# Mutating an antibody against a helix-turn-helix protein

A loop glycine, with no side chain to shield its backbone, was the most distinctive residue of this site on a helix-turn-helix protein from Pasteurellaceae. The binder was an antibody Fv that reached this loop and the neighbouring helices.

Target sequence: MNRISEFRKAANLTQSELGALLKRSQGAVGHIETGRRQISIDTAKQLIKIFNDRGVACSLDDVFPINN

Starting antibody: VH: EVQLVESGGGLVQPGGSLRLSCAASGFNFKDSHMNWVRQAPGKGLEWVGEIHLLFVDTTTHYAESVKGRFTISRDDSKNSLYLQMNSLKTEDTAVYYCARRRGPGSYGRDRDRSDYPWGQGTTVTVSS VL: DIVMTQTPLSLSVTPGQPASISCKSSQSLLFIDGKELLNWVLQKPGQSPQRLIYEASNRYSGVPDRFSGSGSGTDFTLKISRVEAEDVGVYYCMQVLRYRTFGQGTKLEIK

All structures and binding effects here were computed, and experiments would be needed to confirm them. Residues are numbered sequentially along each chain, not by an antibody scheme. Each variant was built on and compared with the parent, meaning the best design up to that point.

1. When heavy-chain H52S+T59Q and light-chain R98K were introduced into the starting antibody, predicted binding was greatly weakened. Heavy-chain H52 and T59 had hydrogen-bonded to target N52 and D53, respectively. Light-chain R98 had bonded to the backbone of target A10 and lain against A11, R54, G55 and V56. Lysine keeps arginine's charge but lacks its flat guanidinium group. With no reliable model of the complex, however, the loss could not be traced to any one mutation.

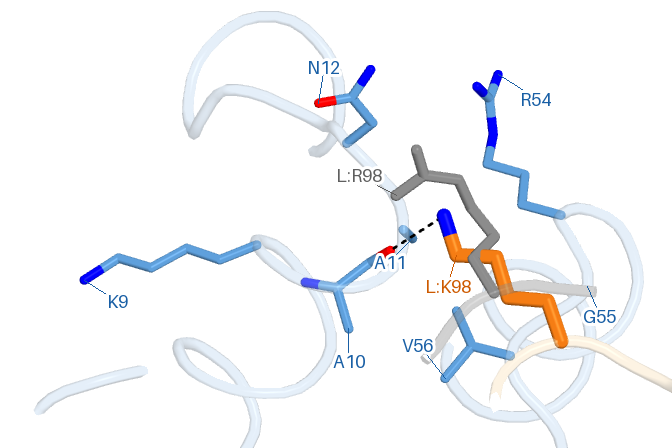
Light-chain R98K is shown near target A10, A11 and G55, with the old side chain gray, the new one orange and target residues blue. In every panel, a dashed line is a polar contact in that particular model; the text goes by what most predictions agree on, which may be fewer bonds.

2. For heavy-chain F55L+R101S, binding was expected to fall sharply. In the parent, heavy-chain F55 rested on target K45, I48 and L60, while heavy-chain R101 touched target A57. The smaller replacements may have left these surfaces poorly covered, but the variant could not be placed with confidence, and the parent was kept.

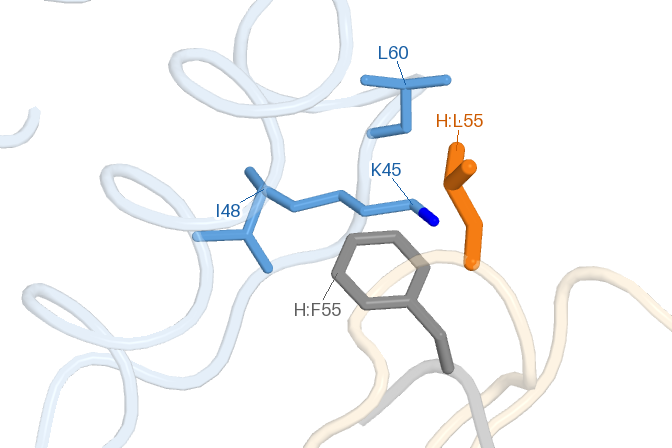
Heavy-chain F55L is shown with target K45, I48 and L60.

3. The predicted outcome of heavy-chain H33Y and light-chain Y99W for target engagement was an improvement. Heavy-chain H33 had only touched target A57. The longer tyrosine kept that contact and hydrogen-bonded to target N52 and the C58 backbone. Light-chain W99 preserved the backbone-to-backbone bond with target G55 and spread its larger ring onto target D53. These gains apparently outweighed the loss of bonds from heavy-chain H52 and H61 to target N52. Both mutations were carried forward.

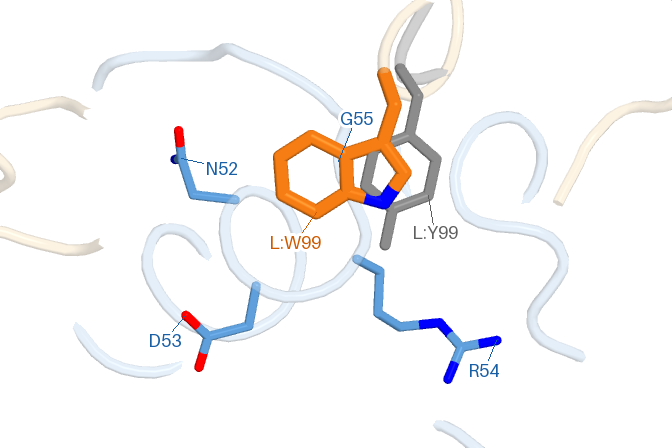
Light-chain Y99W is shown beside target N52, D53, R54 and G55.

4. Modelled binding under heavy-chain L54Y+G103A was severely impaired. The leucine had fitted against target I48, K49 and N52, whereas tyrosine reached only I48, suggesting that a rigid ring suited this helical surface poorly. The glycine had grazed target A57, and alanine made no lasting contact. Neither mutation was tested alone, and neither was kept.

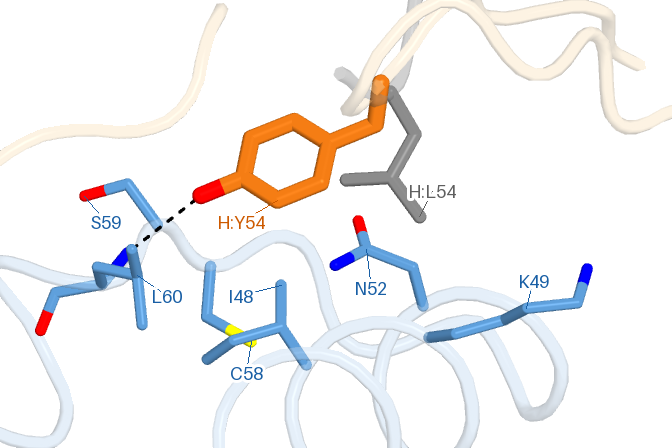
Heavy-chain L54Y is shown near target I48, K49 and N52.

5. Heavy-chain G103R, placed in the parent, appeared favorable to predicted binding. Where glycine had offered almost nothing, arginine stretched from CDR-H3 along target A57, C58 and S59 and formed a salt bridge with D62. Its long, positively charged side chain probably suited a loop leading to an acidic residue. Elsewhere, heavy-chain Y107 gained a hydrogen bond to target R3, and heavy-chain H61 left target D53. This variant became the parent.

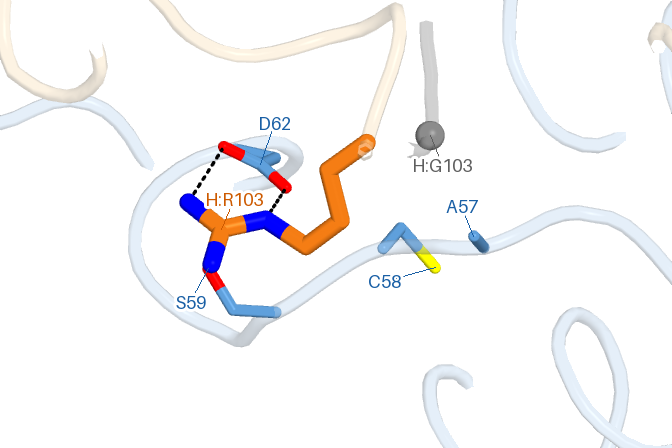
Heavy-chain G103R is shown with target A57, C58, S59 and D62.

6. When heavy-chain R103W and light-chain R98Y were introduced, computed binding was much weaker. Tryptophan could not reproduce the salt bridge to target D62, and tyrosine replaced the arginine bonded to the backbone of target A10. Either change could have mattered, but no dependable structure emerged to show how. The parent stood.

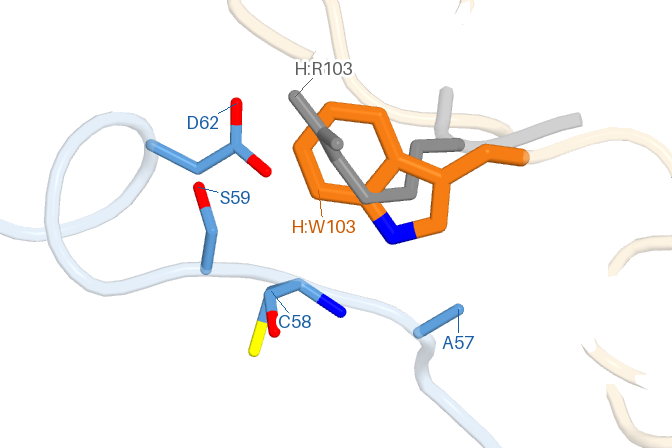
Heavy-chain R103W is shown alongside target A57, C58, S59 and D62.

7. For heavy-chain R101G and light-chain R98L, the model expected binding to drop steeply. In the parent, these arginines hydrogen-bonded to the target backbone at G55 and A10, respectively. Neither glycine nor leucine has a side-chain donor, a plausible handicap, although the variant's position on the target was uncertain. Both arginines stayed.

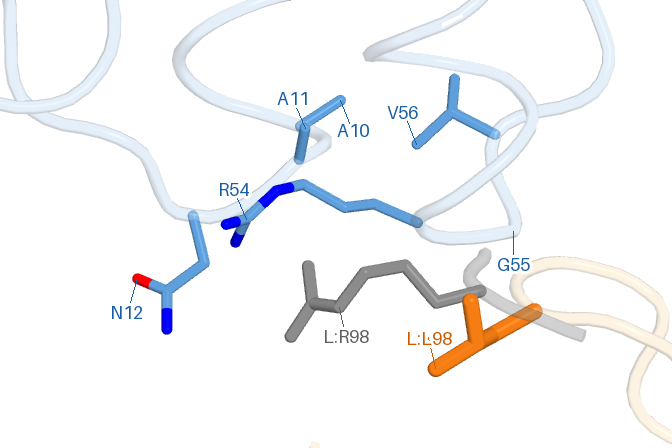
Light-chain R98L is shown near target A10, A11, G55 and V56.

8. The computed outcome of heavy-chain F55W was a large loss of engagement. Phenylalanine had lain against target K45 and I48, and the tryptophan variant gave no trustworthy complex. This single mutation showed that aromatic character was not enough, perhaps because the larger indole did not fit against the helix. Phenylalanine was retained.

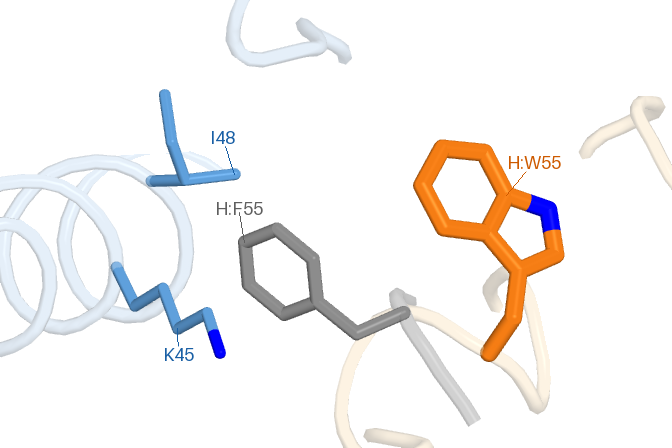
Heavy-chain F55W is shown with target K45 and I48.

9. Predicted binding under heavy-chain Y107R and light-chain I32S was improved. Isoleucine had touched target R3, E6 and F7, while serine met only E6 and hydrogen-bonded to it. A hydroxyl plausibly suited that carboxylate better than a hydrocarbon did. Heavy-chain R103 also settled against target D62. There were costs: heavy-chain R107 gave up the tyrosine's bond to target R3, light-chain D33 lost its salt bridge to the same residue, and heavy-chain L54 left target I48. The contacts therefore explained the gain only partly. Both mutations entered the parent.

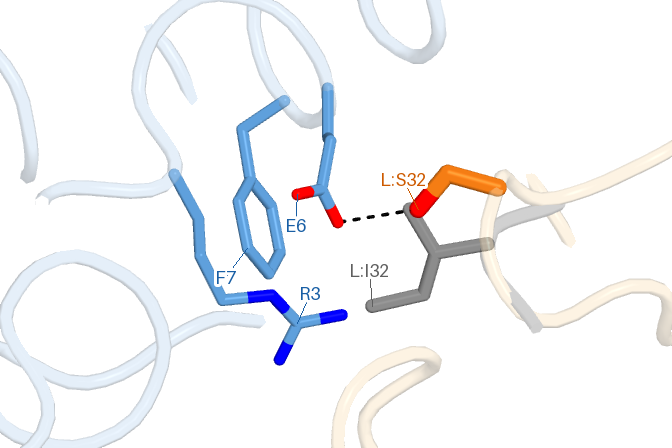
Light-chain I32S is shown beside target R3, E6 and F7.

10. Heavy-chain R101N together with light-chain F31L seemed strongly unfavorable to modelled binding. The shorter asparagine lost the bond to the target G55 backbone, and leucine touched target E6 instead of covering F7 and A10. Heavy-chain Y33 also lost its bond to target C58, suggesting that the disturbance spread beyond the mutated positions. The variant was set aside.

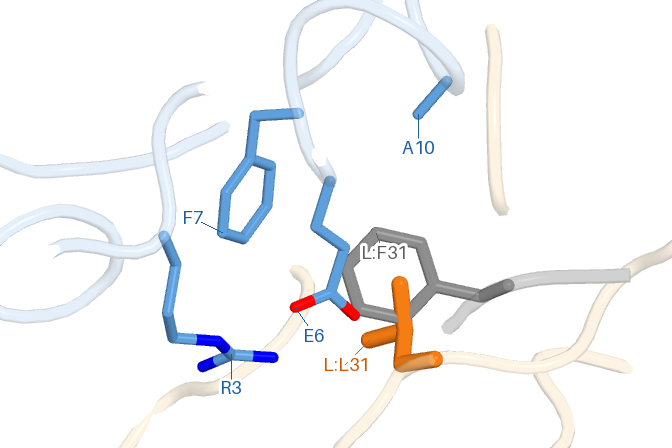
Light-chain F31L is shown with target R3, E6, F7 and A10.

11. When heavy-chain Y33N+F55Y and light-chain R98S were introduced, predicted binding was greatly reduced. Heavy-chain N33 only brushed target A57, without the bonds to N52 and C58. Heavy-chain Y55 kept target K45 but lost the hydrophobic I48 and L60. Light-chain S98 bonded to the backbone of target R54 but no longer spanned from A10 to V56. Each change thinned the interface, and none was kept.

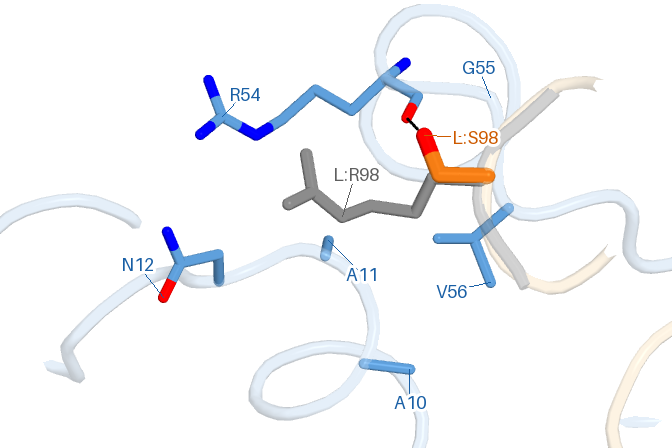
Light-chain R98S is shown near target A10, R54, G55 and V56.

12. For heavy-chain R103T and light-chain W99F, binding was expected to fall. Threonine still touched target A57 but lost C58 and the salt bridge to D62. Phenylalanine kept the tryptophan's contacts with target R54 and G55, including the backbone bond. The missing arginine was thus the likelier cause, though this was not isolated. The parent was unchanged.

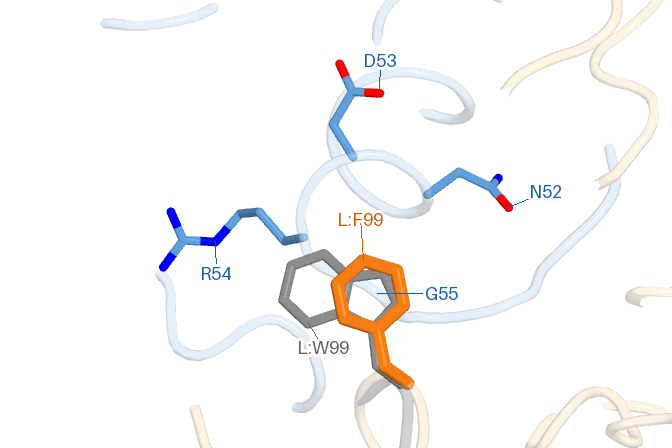
Light-chain W99F is shown with target N52, D53, R54 and G55.

13. The modelled outcome of heavy-chain P104L and light-chain V96T+R100L was better engagement. Proline had merely touched target A57. Leucine formed a backbone-to-backbone hydrogen bond with it and nestled against target F7 and V56. Proline lacks a backbone NH, so replacing it may have supplied a donor as well as hydrophobic reach. Neither light-chain position contacted the target steadily before or after, though indirect effects were possible. Light-chain Q27 met target N12 and gained a bond to the A10 backbone, while light-chain R98 lost its own bond there. All three mutations were carried forward.

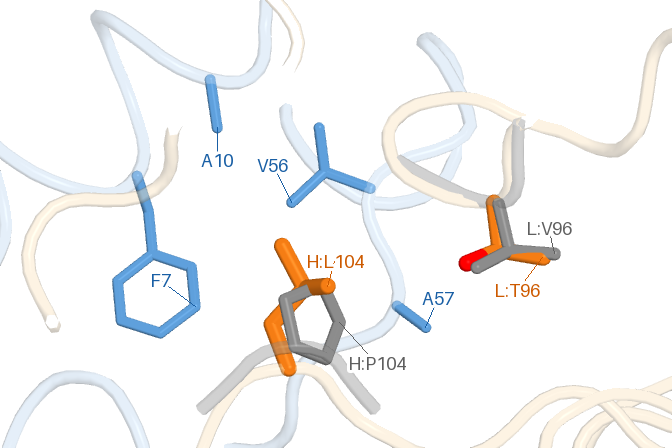
Heavy-chain P104L and light-chain V96T are shown with target F7, A10, V56 and A57.

14. Computed binding under heavy-chain Y33S and light-chain Q27S+R98L was badly impaired. Neither serine held a contact, which removed the bonds those positions had made to target N52, C58 and A10. Light-chain L98 touched only target G55, where arginine had also covered A10, A11 and V56 and bonded to the R54 backbone. Any relief from removing a positive charge near target R54 evidently did not compensate, and the parent remained.

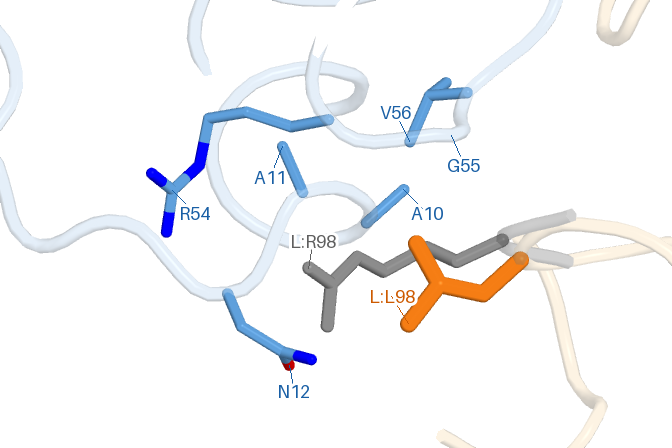
Light-chain R98L is shown beside target A10, A11, R54, G55 and V56.

15. Heavy-chain Y33K+R103H, placed in the parent, appeared unfavorable to predicted binding. Lysine kept a hydrogen bond to target N52 but not to the C58 backbone. Histidine, shorter than arginine and mostly neutral, touched target A57 without engaging S59 or D62. Heavy-chain H52 also lost its bond to target N52. Neither mutation was adopted.

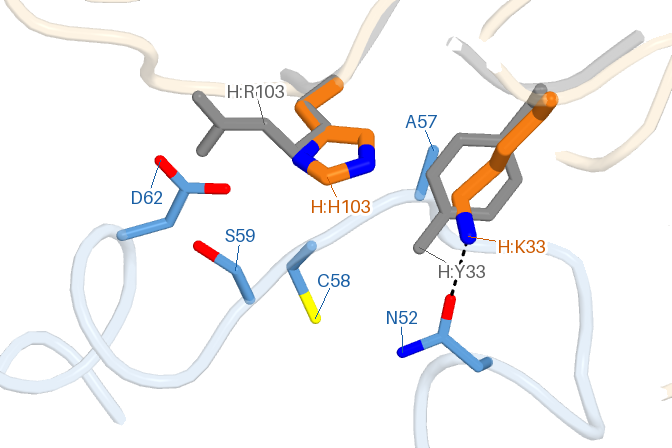
Heavy-chain Y33K+R103H is shown with target N52, A57, C58, S59 and D62.

16. When heavy-chain G105K+S106R was introduced, predicted binding was left essentially unchanged. Both original residues had only skimmed the target. Lysine grazed target D62 without forming a salt bridge, while arginine met target R3, where repulsion between like charges may have offset the added contact. The parent was kept.

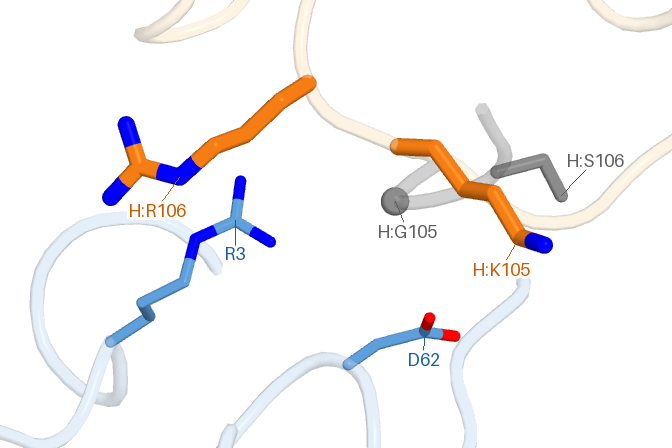
Heavy-chain G105K+S106R is shown near target R3 and D62.

The best design overall was variant 13, carrying heavy-chain H33Y+G103R+P104L+Y107R and light-chain I32S+V96T+Y99W+R100L. It was predicted to bind far better than the starting antibody, through a confidently modelled interface.

Final antibody: VH: EVQLVESGGGLVQPGGSLRLSCAASGFNFKDSYMNWVRQAPGKGLEWVGEIHLLFVDTTTHYAESVKGRFTISRDDSKNSLYLQMNSLKTEDTAVYYCARRRRLGSRGRDRDRSDYPWGQGTTVTVSS VL: DIVMTQTPLSLSVTPGQPASISCKSSQSLLFSDGKELLNWVLQKPGQSPQRLIYEASNRYSGVPDRFSGSGSGTDFTLKISRVEAEDVGVYYCMQTLRWLTFGQGTKLEIK

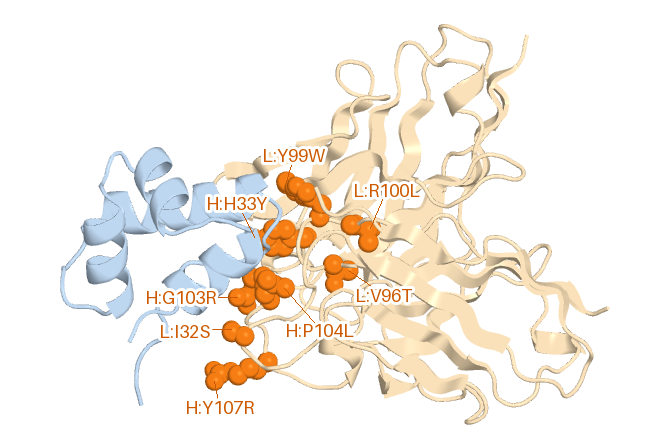
The whole final complex is shown with the target pale blue, the antibody pale orange and side chains that differ from the start as orange spheres.

The predictions favored a binder that hydrogen-bonded to the target backbone from G55 to C58 and covered the surfaces on either side. In the heavy chain, this meant tyrosine at 33 to reach target N52 and C58, arginine at 101 for target G55, and leucine at 104 for target F7, V56 and A57. Arginine at heavy-chain 103, paired with target D62, was the only gain isolated by a single mutation. Against the target helix from K45 to K49, the preferred heavy-chain residues remained L54 and F55.

In the light chain, the favored design put an aromatic residue at 99 over target G55, phenylalanine at 31 on target F7 and A10, a small hydroxyl at 32 beside target E6, and arginine at 98 spanning target A10 to V56. The predictions argued against tryptophan at heavy-chain 55. Every variant that replaced heavy-chain Y33, F55, R101 or R103, or light-chain R98, also fared worse, although most of those mutations came in combinations and their separate costs remained uncertain.